Mutating a minibinder against a bacterial TfoX/Sxy family protein

The target, a TfoX/Sxy family protein or one domain of it, has the sequence: MSNKSEKAQFLQYVLSEVLADIDGISSRAMFGGYGIYKEGIIFAIIADEQLYFKVDQSNRSDYEQYGSHPFVYSQGKTKSTTMSYWELPADIQEDRHEIAKWVEKAYEVSKNRKKNK

The starting binder, with two helices, has the sequence: QTIELSDDEEDDILEKIDKEMDEYFKQQGIDYIAFPPGSPEALALQEAINRVFRRLFERYLRKLQQ

Backbone model:
């Protein structure tokens, strides 16, 4: 099995299971994985078969409580860039009621940044 | 070496890349957003899309470091 097949399977899992109850979800390839959008606004990414949500100062402590960490984009061996998307805790990913709250918060973080300067 | 982006820089770069990718694939007659995730069409395009994304993202990162 190739990594491409596994990436597509994980995306299908995310769309059909994790985010199944959330309207307006779409995706686009990015970062070697996918960007996940709600109503045209990116709020999450999938990289290396992990799901990351948008974080700012308003929701960072939620992620830190679970020992989460930000996505790091690597350029070969010499450079890396830390992104403001943090690994969704497995406990949240598996909980339909909590996932909806965390999705809405990440969406609001991204949406508010489009309105703020 | 770790590159730190402000949240504003990150958001700006990603927004610009989204627009550039839309224009790039539209010029080739491809609306890649229309393909269902995991479809054969989406899989065939995924590597090309990710390659374009990587080139653009790394270009913007280089500009910030200069």
């Amino acid at each position: 099995m190739s990594n491409k097949s596994e990436k597509a399977q994980f995306l299908q899992y995310v769309l059909s299971e994790v985010l199944a109850d959330i309207d307006g979800i779409s995706s686009r390839a990015m970062f070697g994985g996918y960007g996940i959008y709600k109503e045209g606004i990116i709020f999450a990414i999938i990289a290396d078969e992990q799901l990351y949500f948008k974080v700012d100062q308003s929701n960072r402590s939620d992620y830190e409580q679970y020992g989460s960490h930000p996505f790091v984009y690597s350029q070969g061996k010499t450079k890396s860039t830390t992104m403001s998307y943090w690994e969704l805790p497995a406990d949240i990913q598996e909980d339909r009621h909590e996932i909806a709250k965390w999705v809405e918060k990440a969406y609001e973080v991204s949406k508010n940044r489009k309105k703020n300067k | 070496q770790t590159i730190e982006l402000s949240d504003d820089e990150e958001d700006d770069i990603l927004e610009k890349i989204d627009k550039e990718m839309d224009e790039y694939f539209k010029q080739q007659g491809i609306d890649y957003i229309a393909f269902p995730p995991g479809s054969p069409e989406a899989l065939a395009l995924q590597e090309a899309i990710n390659r374009v994304f990587r080139r653009l993202f790394e270009r913007y990162l280089r500009k910030l470091q200069q």

The binder's N-terminal tail runs along target residues Thr78 to Thr81. Its first helix brings acidic side chains to target Arg28, Lys54 and Arg113, and its second lies over the target's Met30 to Gly32 loop and Tyr73. Every structure here, and every gain, loss or tie in binding, is a computational estimate, not a measurement. Mutations are always in the binder, and each mutant is built from and compared with the working design, the best so far.

Thr2Ile changes a tail residue that grazes target Ser80 and Thr82. The mutant is predicted to be neither a stronger nor a weaker binder, and is set aside. Isoleucine only brushes Ser80, so its greasy surface probably finds little to bury.

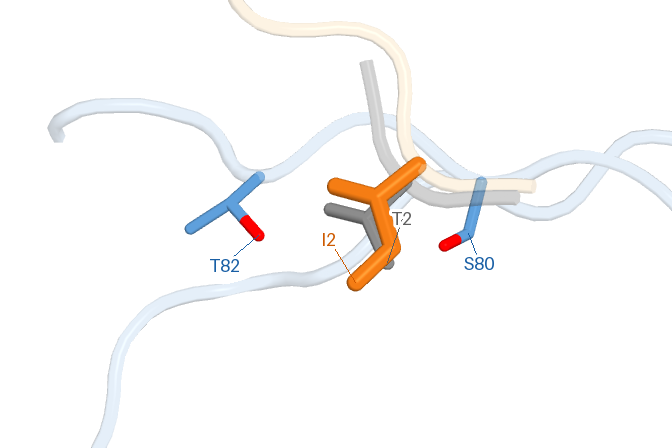
Thr2Ile beside target Ser80 and Thr82, with the old side chain gray, the new one orange and target residues blue. Dashes in these pictures mark polar contacts in a single prediction; the text follows the consensus of the predictions, so the two can differ.

Asp18Val + Phe53Arg + Leu61Gln replaces an aspartate that pairs with target Arg28 and hydrogen-bonds to Tyr37, a ring resting on target Met30 and Phe31, and a leucine skimming target Gln75 and Thr81. Together they are predicted to weaken binding greatly, and are dropped. No reliable bound structure emerges. Losing a salt bridge and pushing charge into a hydrophobic patch could both hurt, but their effects cannot be separated.

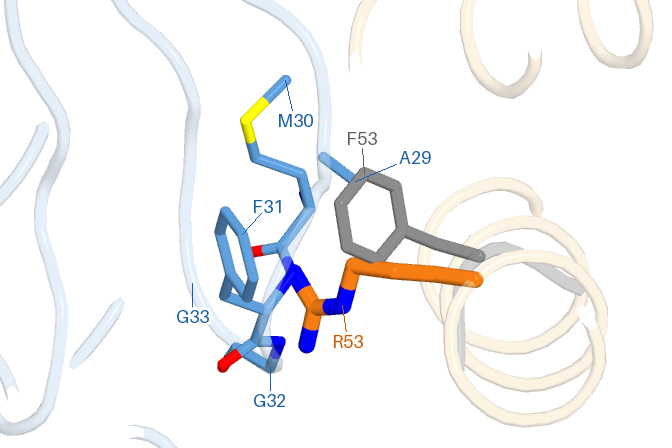
Phe53Arg, laid onto the earlier design's pose, near target Met30 and Phe31.

Asp8Glu + Leu14Tyr + Phe53Ile alters a salt-bridge partner of target Arg113 and two residues lying against target Phe31. Following these mutations, the modelled complex is less stable, and none is kept. Its geometry is uncertain, though a bulkier residue at 14 and a smaller one at 53 may spoil the fit around Phe31.

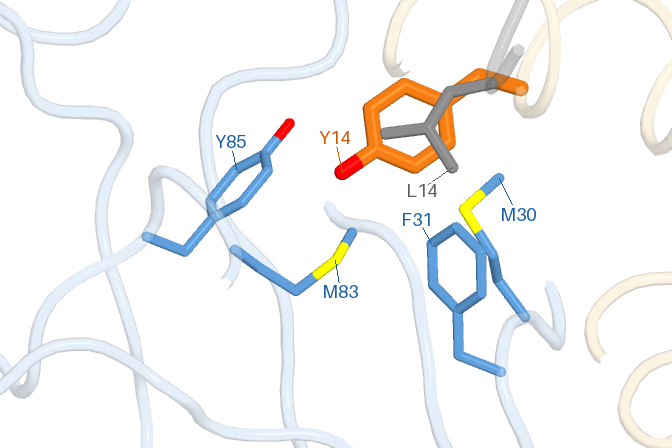
Leu14Tyr among target Met30, Phe31, Met83 and Tyr85.

Arg54Tyr replaces a residue at the edge of target Tyr73. In this mutant the predicted interaction is preserved, and the working design stands. The ring lies against target Phe31, Gly32 and Tyr73 and hydrogen-bonds to the loop's backbone. The contacts do not explain why this brings no gain.

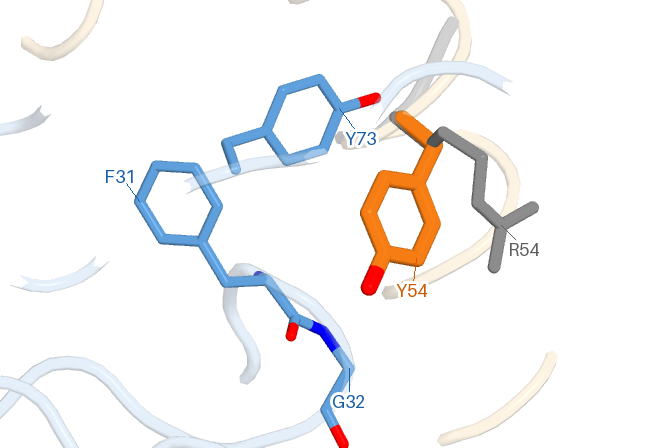
Arg54Tyr with target Phe31, Gly32 and Tyr73.

Asp8Gly + Tyr32Pro + Phe57Met changes side chains that meet target Arg113, Arg28 and the Phe31, Tyr73 and Met83 cluster, respectively. Predicted binding worsens, so the mutant is discarded. Its placement is unreliable. Glycine may loosen the first helix, and methionine lacks a flat aromatic face, but no mutation can be blamed alone.

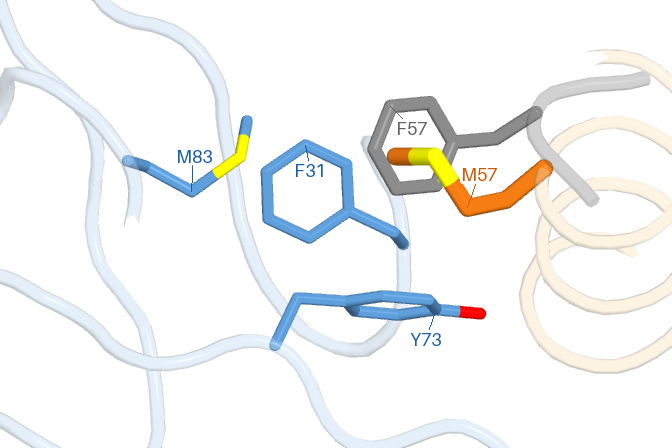
Phe57Met with target Phe31, Tyr73 and Met83.

Asp11Gln removes a charge that bridges target Lys54 and Arg113. The mutant is expected to bind about as well, and is not adopted. Glutamine only grazes target Ile42, Tyr85 and Ser110, while binder Glu10 and Leu14 settle against Tyr85. That packing may compensate, or neighboring acids may make these salt bridges dispensable.

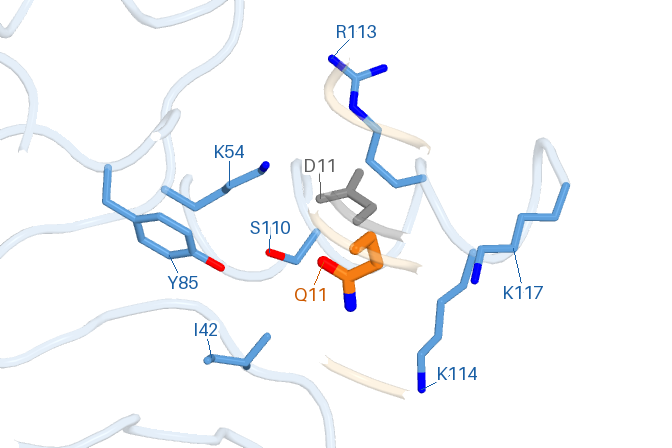
Asp11Gln near target Lys54, Tyr85 and Arg113.

Thr2Asn revisits the threonine lightly touching target Ser80 and Thr82. It leaves predicted binding as it is, and threonine stays. Asparagine hydrogen-bonds to both residues, but exposed bonds probably just replace bonds to water.

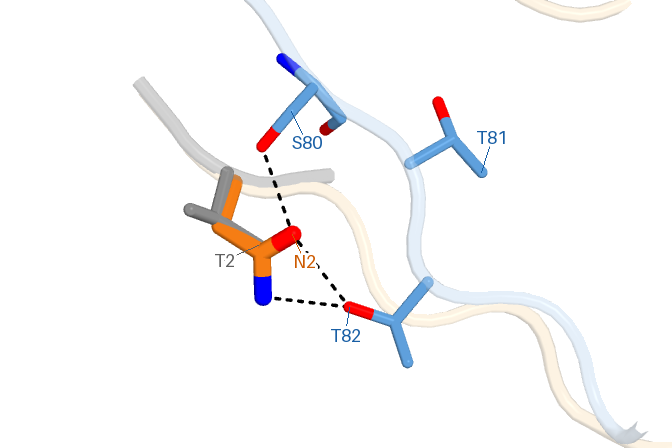
Thr2Asn alongside target Ser80, Thr81 and Thr82.

Asp18Tyr + Pro37Met + Phe57Val changes the acid held by target Arg28 and Tyr37, a proline against target Leu11, and the ring amid target Phe31, Tyr73 and Met83. The resulting complex is computed to be less stable and is rejected. Binder Tyr18 leans on Arg28 and bonds to the backbone of target Ala29, but cannot form a salt bridge. Binder Met37 reaches target Leu11 and Tyr34, while Val57 falls short of Met83. Binder Asp8 and Asp11 also lose their respective pairings with target Arg113 and Lys54, so the cost may be widely spread.

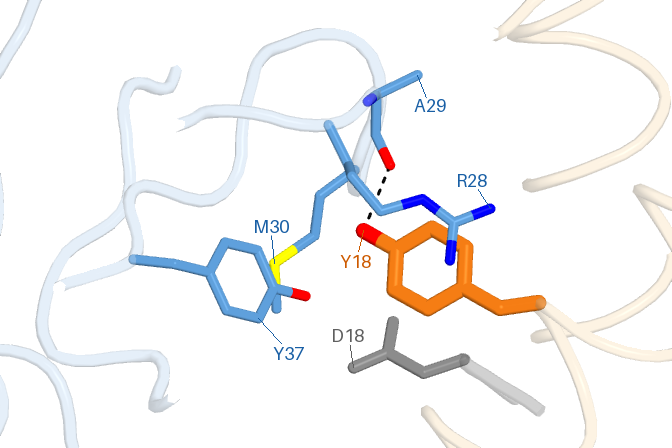
Asp18Tyr with target Arg28, Ala29 and Tyr37.

Leu61Ser shrinks a residue that skims target Gln75 and Thr81. The modelled interaction is maintained, and the working design is unchanged. Serine still brushes Gln75, suggesting that this position is peripheral. Binder Asn50 loses its bonds to the target loop, and Phe57 shifts from target Phe31 toward Gln75, without evident net cost.

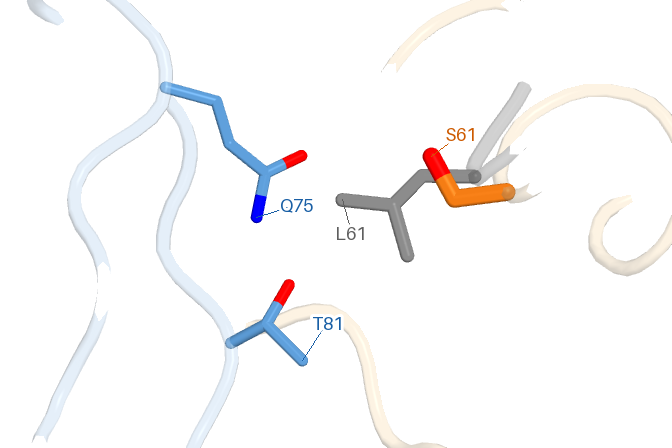
Leu61Ser near target Gln75 and Thr81.

Pro37Lys replaces the loop proline resting on target Leu11. Predicted binding holds, and lysine is not kept. It makes no lasting contact with the target, so proline's contact was probably worth little.

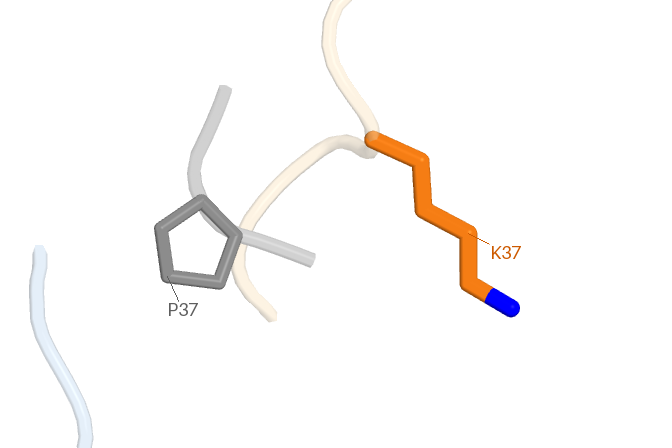
Pro37Lys, with the old binder laid onto the new pose and no target residue near enough to draw.

Glu10Met replaces a glutamate that pairs with target Lys54, lies against Met83 and Ser84, and hydrogen-bonds to Ser84's side chain and backbone. The mutant is predicted to be the weaker binder and is dropped. No dependable bound structure results. Methionine has similar length but cannot reproduce this polar network, which likely anchors the first helix.

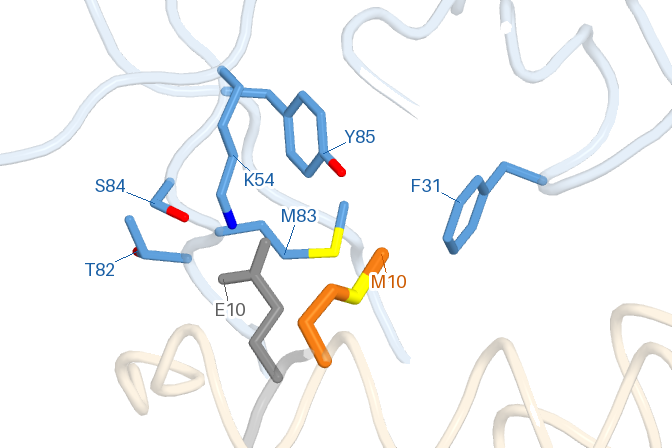
Glu10Met near target Lys54, Met83 and Ser84.

Gln46Glu puts a charge on a residue that touches and hydrogen-bonds to target Tyr34. It strengthens predicted binding, and the mutant becomes the working design. Glutamate keeps the Tyr34 contacts and also rests on target Ala29. A snugger fit may account for the gain, perhaps helped by a carboxylate accepting the tyrosine's hydrogen bond well.

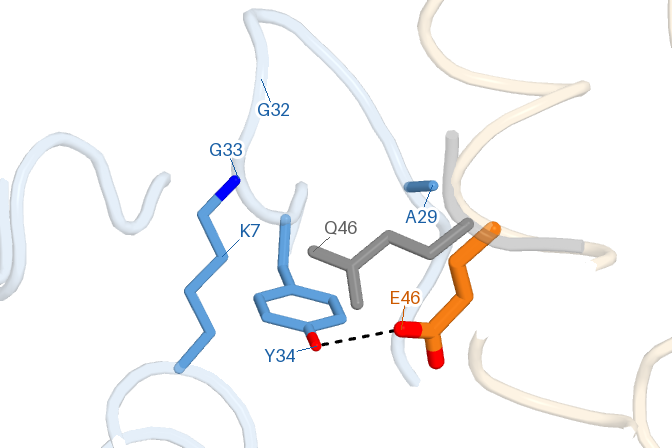
Gln46Glu with target Lys7, Ala29 and Tyr34.

Pro37Ile replaces a proline that, in this working design, only grazes target Gln12. Following the mutation, the modelled complex is more stable, and Ile37 is carried forward. It nestles against Ala8 and Leu11 on a target helix. A branched hydrophobic side chain probably covers this patch better than proline or lysine.

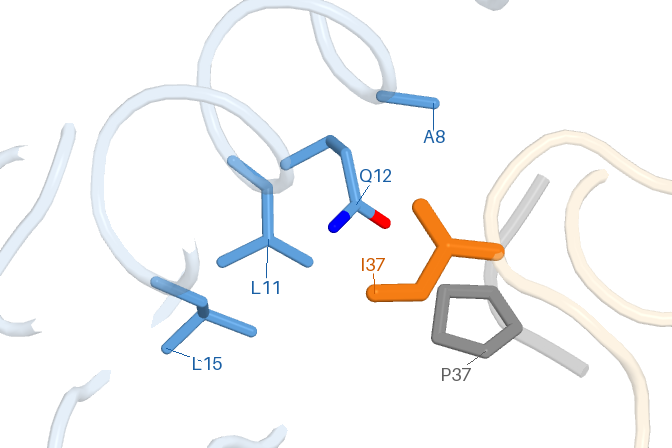
Pro37Ile with target Ala8, Leu11, Gln12 and Leu15.

Met21Leu + Tyr32Glu + Ile49Thr changes a methionine brushing target Arg28, a tyrosine now without a stable partner, and an isoleucine on target Ala29. In this mutant the predicted interaction is strengthened, and all three join the working design. Binder Leu21 presses on Arg28, Glu32 forms a salt bridge with it, and Thr49 keeps the Ala29 contact. Enclosing the arginine more fully is a plausible cause, though no mutation is tested alone.

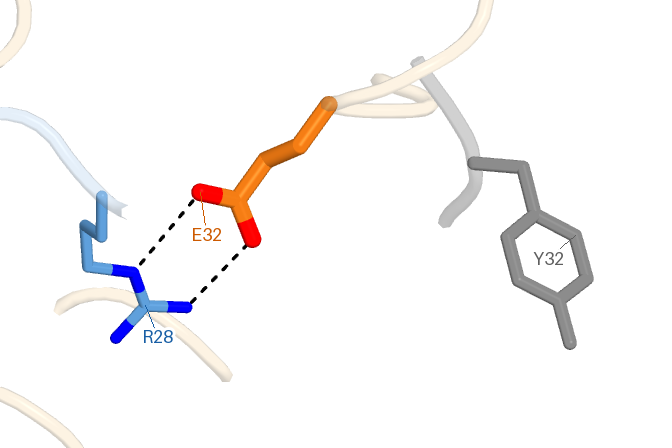
Tyr32Glu and target Arg28, with the old binder laid onto the new pose.

Glu4Val + Asp7Leu + Glu58Ala removes three acids: the first has no regular partner, the second touches target Arg113, and the third bonds to target Tyr73 and lies against it and Gln75. Predicted binding is about level, and the mutations are left behind. Binder Val4 grazes target Thr82, Leu7 meets Asp56 and Arg113, and Ala58 just reaches Gln75. New hydrogen bonds along the tail may offset the losses, which include binder Glu15's salt bridge to target Lys117.

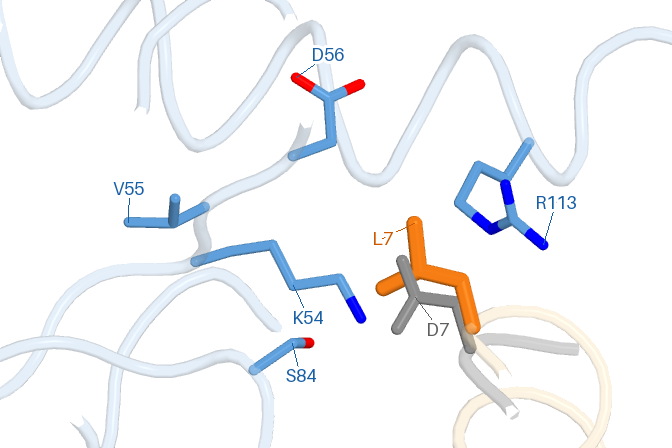
Asp7Leu near target Asp56 and Arg113.

Glu46Tyr replaces the glutamate that lies on target Ala29 and Tyr34 and bonds to the latter. The mutant is computed to bind neither more nor less tightly, so glutamate remains. The ring spreads across target Lys4, Ala29, Gly33 and Tyr34 and bonds to the Gly32 backbone. Charge therefore seems optional here, and the Ala29 contact shared by glutamate and tyrosine may matter more.

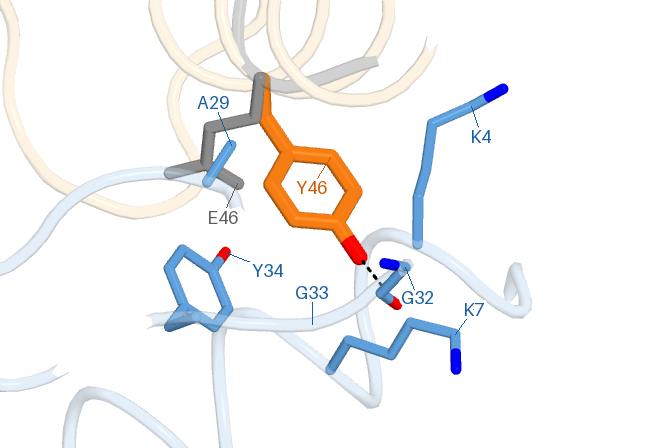
Glu46Tyr with target Lys4, Ala29, Gly32 and Tyr34.

Glu4Val + Glu47Asp + Glu58Ala changes the unpartnered tail glutamate, a salt-bridge partner of target Lys4, and the residue against target Tyr73 and Gln75. The combination leaves expected binding unchanged and is not retained. Binder Asp47 still pairs with Lys4, while Val4 and Ala58 make no persistent contact, and the Lys117 salt bridge disappears again. Either acid seems able to reach Lys4, and Glu58 looks replaceable.

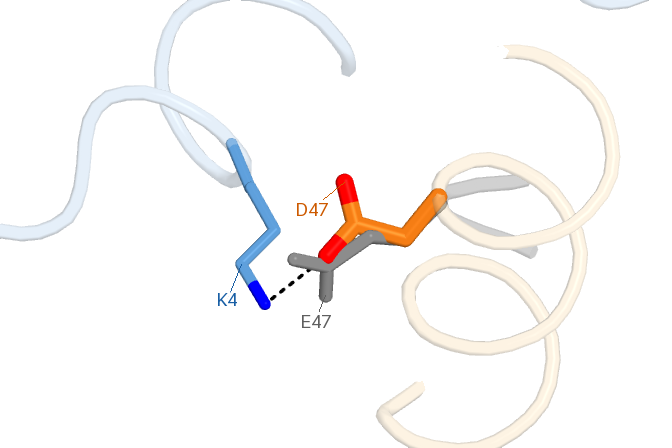
Glu47Asp and target Lys4.

Glu15Pro changes the first-helix residue paired with target Lys117. After this mutation the predicted complex is far less stable, and the working design stands. Proline makes no sustained contact. Since other mutants lose that salt bridge without net cost, the likelier cause is the backbone: proline lacks the amide hydrogen that a mid-helix position needs.

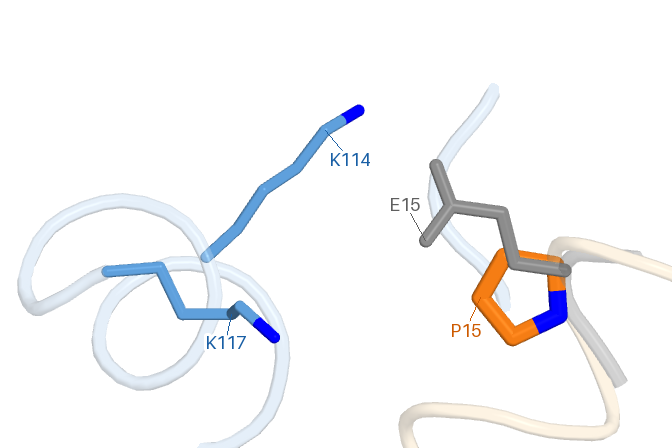
Glu15Pro near target Lys114 and Lys117.

Asp7Leu alone replaces the aspartate lying against target Arg113. The modelled interaction is preserved, and aspartate stays. Leucine again touches target Asp56 and Arg113, whose charged surroundings probably offer a hydrophobic side chain little reward.

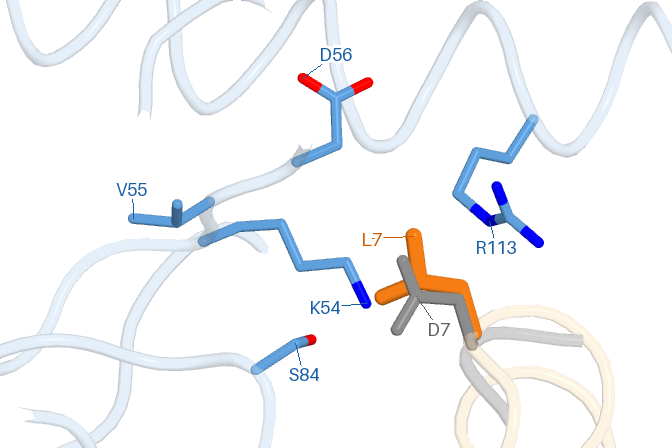
Asp7Leu with target Lys54, Asp56 and Arg113.

The best design overall carries Met21Leu + Tyr32Glu + Pro37Ile + Gln46Glu + Ile49Thr. It is predicted to bind far better than the start, with a confidently modelled interface.

Its sequence is: QTIELSDDEEDDILEKIDKELDEYFKQQGIDEIAFPIGSPEALALEEATNRVFRRLFERYLRKLQQ

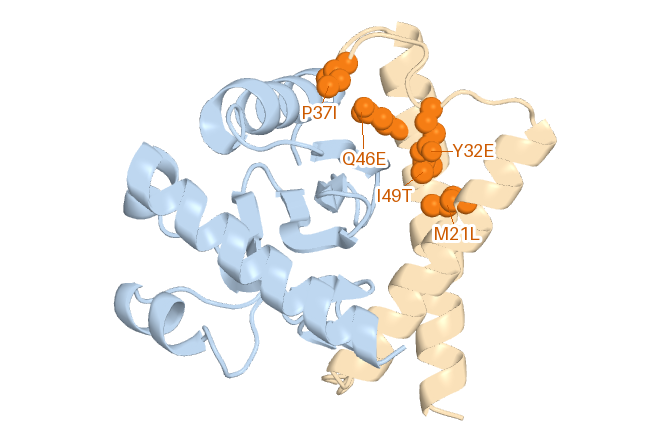
The final complex, with the target pale blue, the binder pale orange and side chains that differ from the start as orange spheres.

The predictions favor a binder that meets this target's basic residues with acids and covers its small hydrophobic patches. Binder Glu10, holding target Lys54 and Ser84, has the clearest case for staying acidic. Around target Arg28, the favored arrangement is binder Asp18, Asp22 and Glu32, with Leu21 alongside. Binder Leu14, Phe53 and Phe57 surround target Phe31 and are best kept, although they were changed only in combinations. Position 37 favors isoleucine against target Ala8 and Leu11, and position 46 a glutamate or tyrosine that reaches target Ala29 and Tyr34 and offers a hydrogen bond.

Binder positions 2, 7, 11, 54 and 61 tolerate the replacements tried, as 4, 47 and 58 do in combination, but extra contacts there bring no predicted gain. The predictions argue against a hydrophobic replacement for Glu10, against combinations that disturb the Phe31 patch or remove Asp18, and strongly against proline in the middle of the first helix.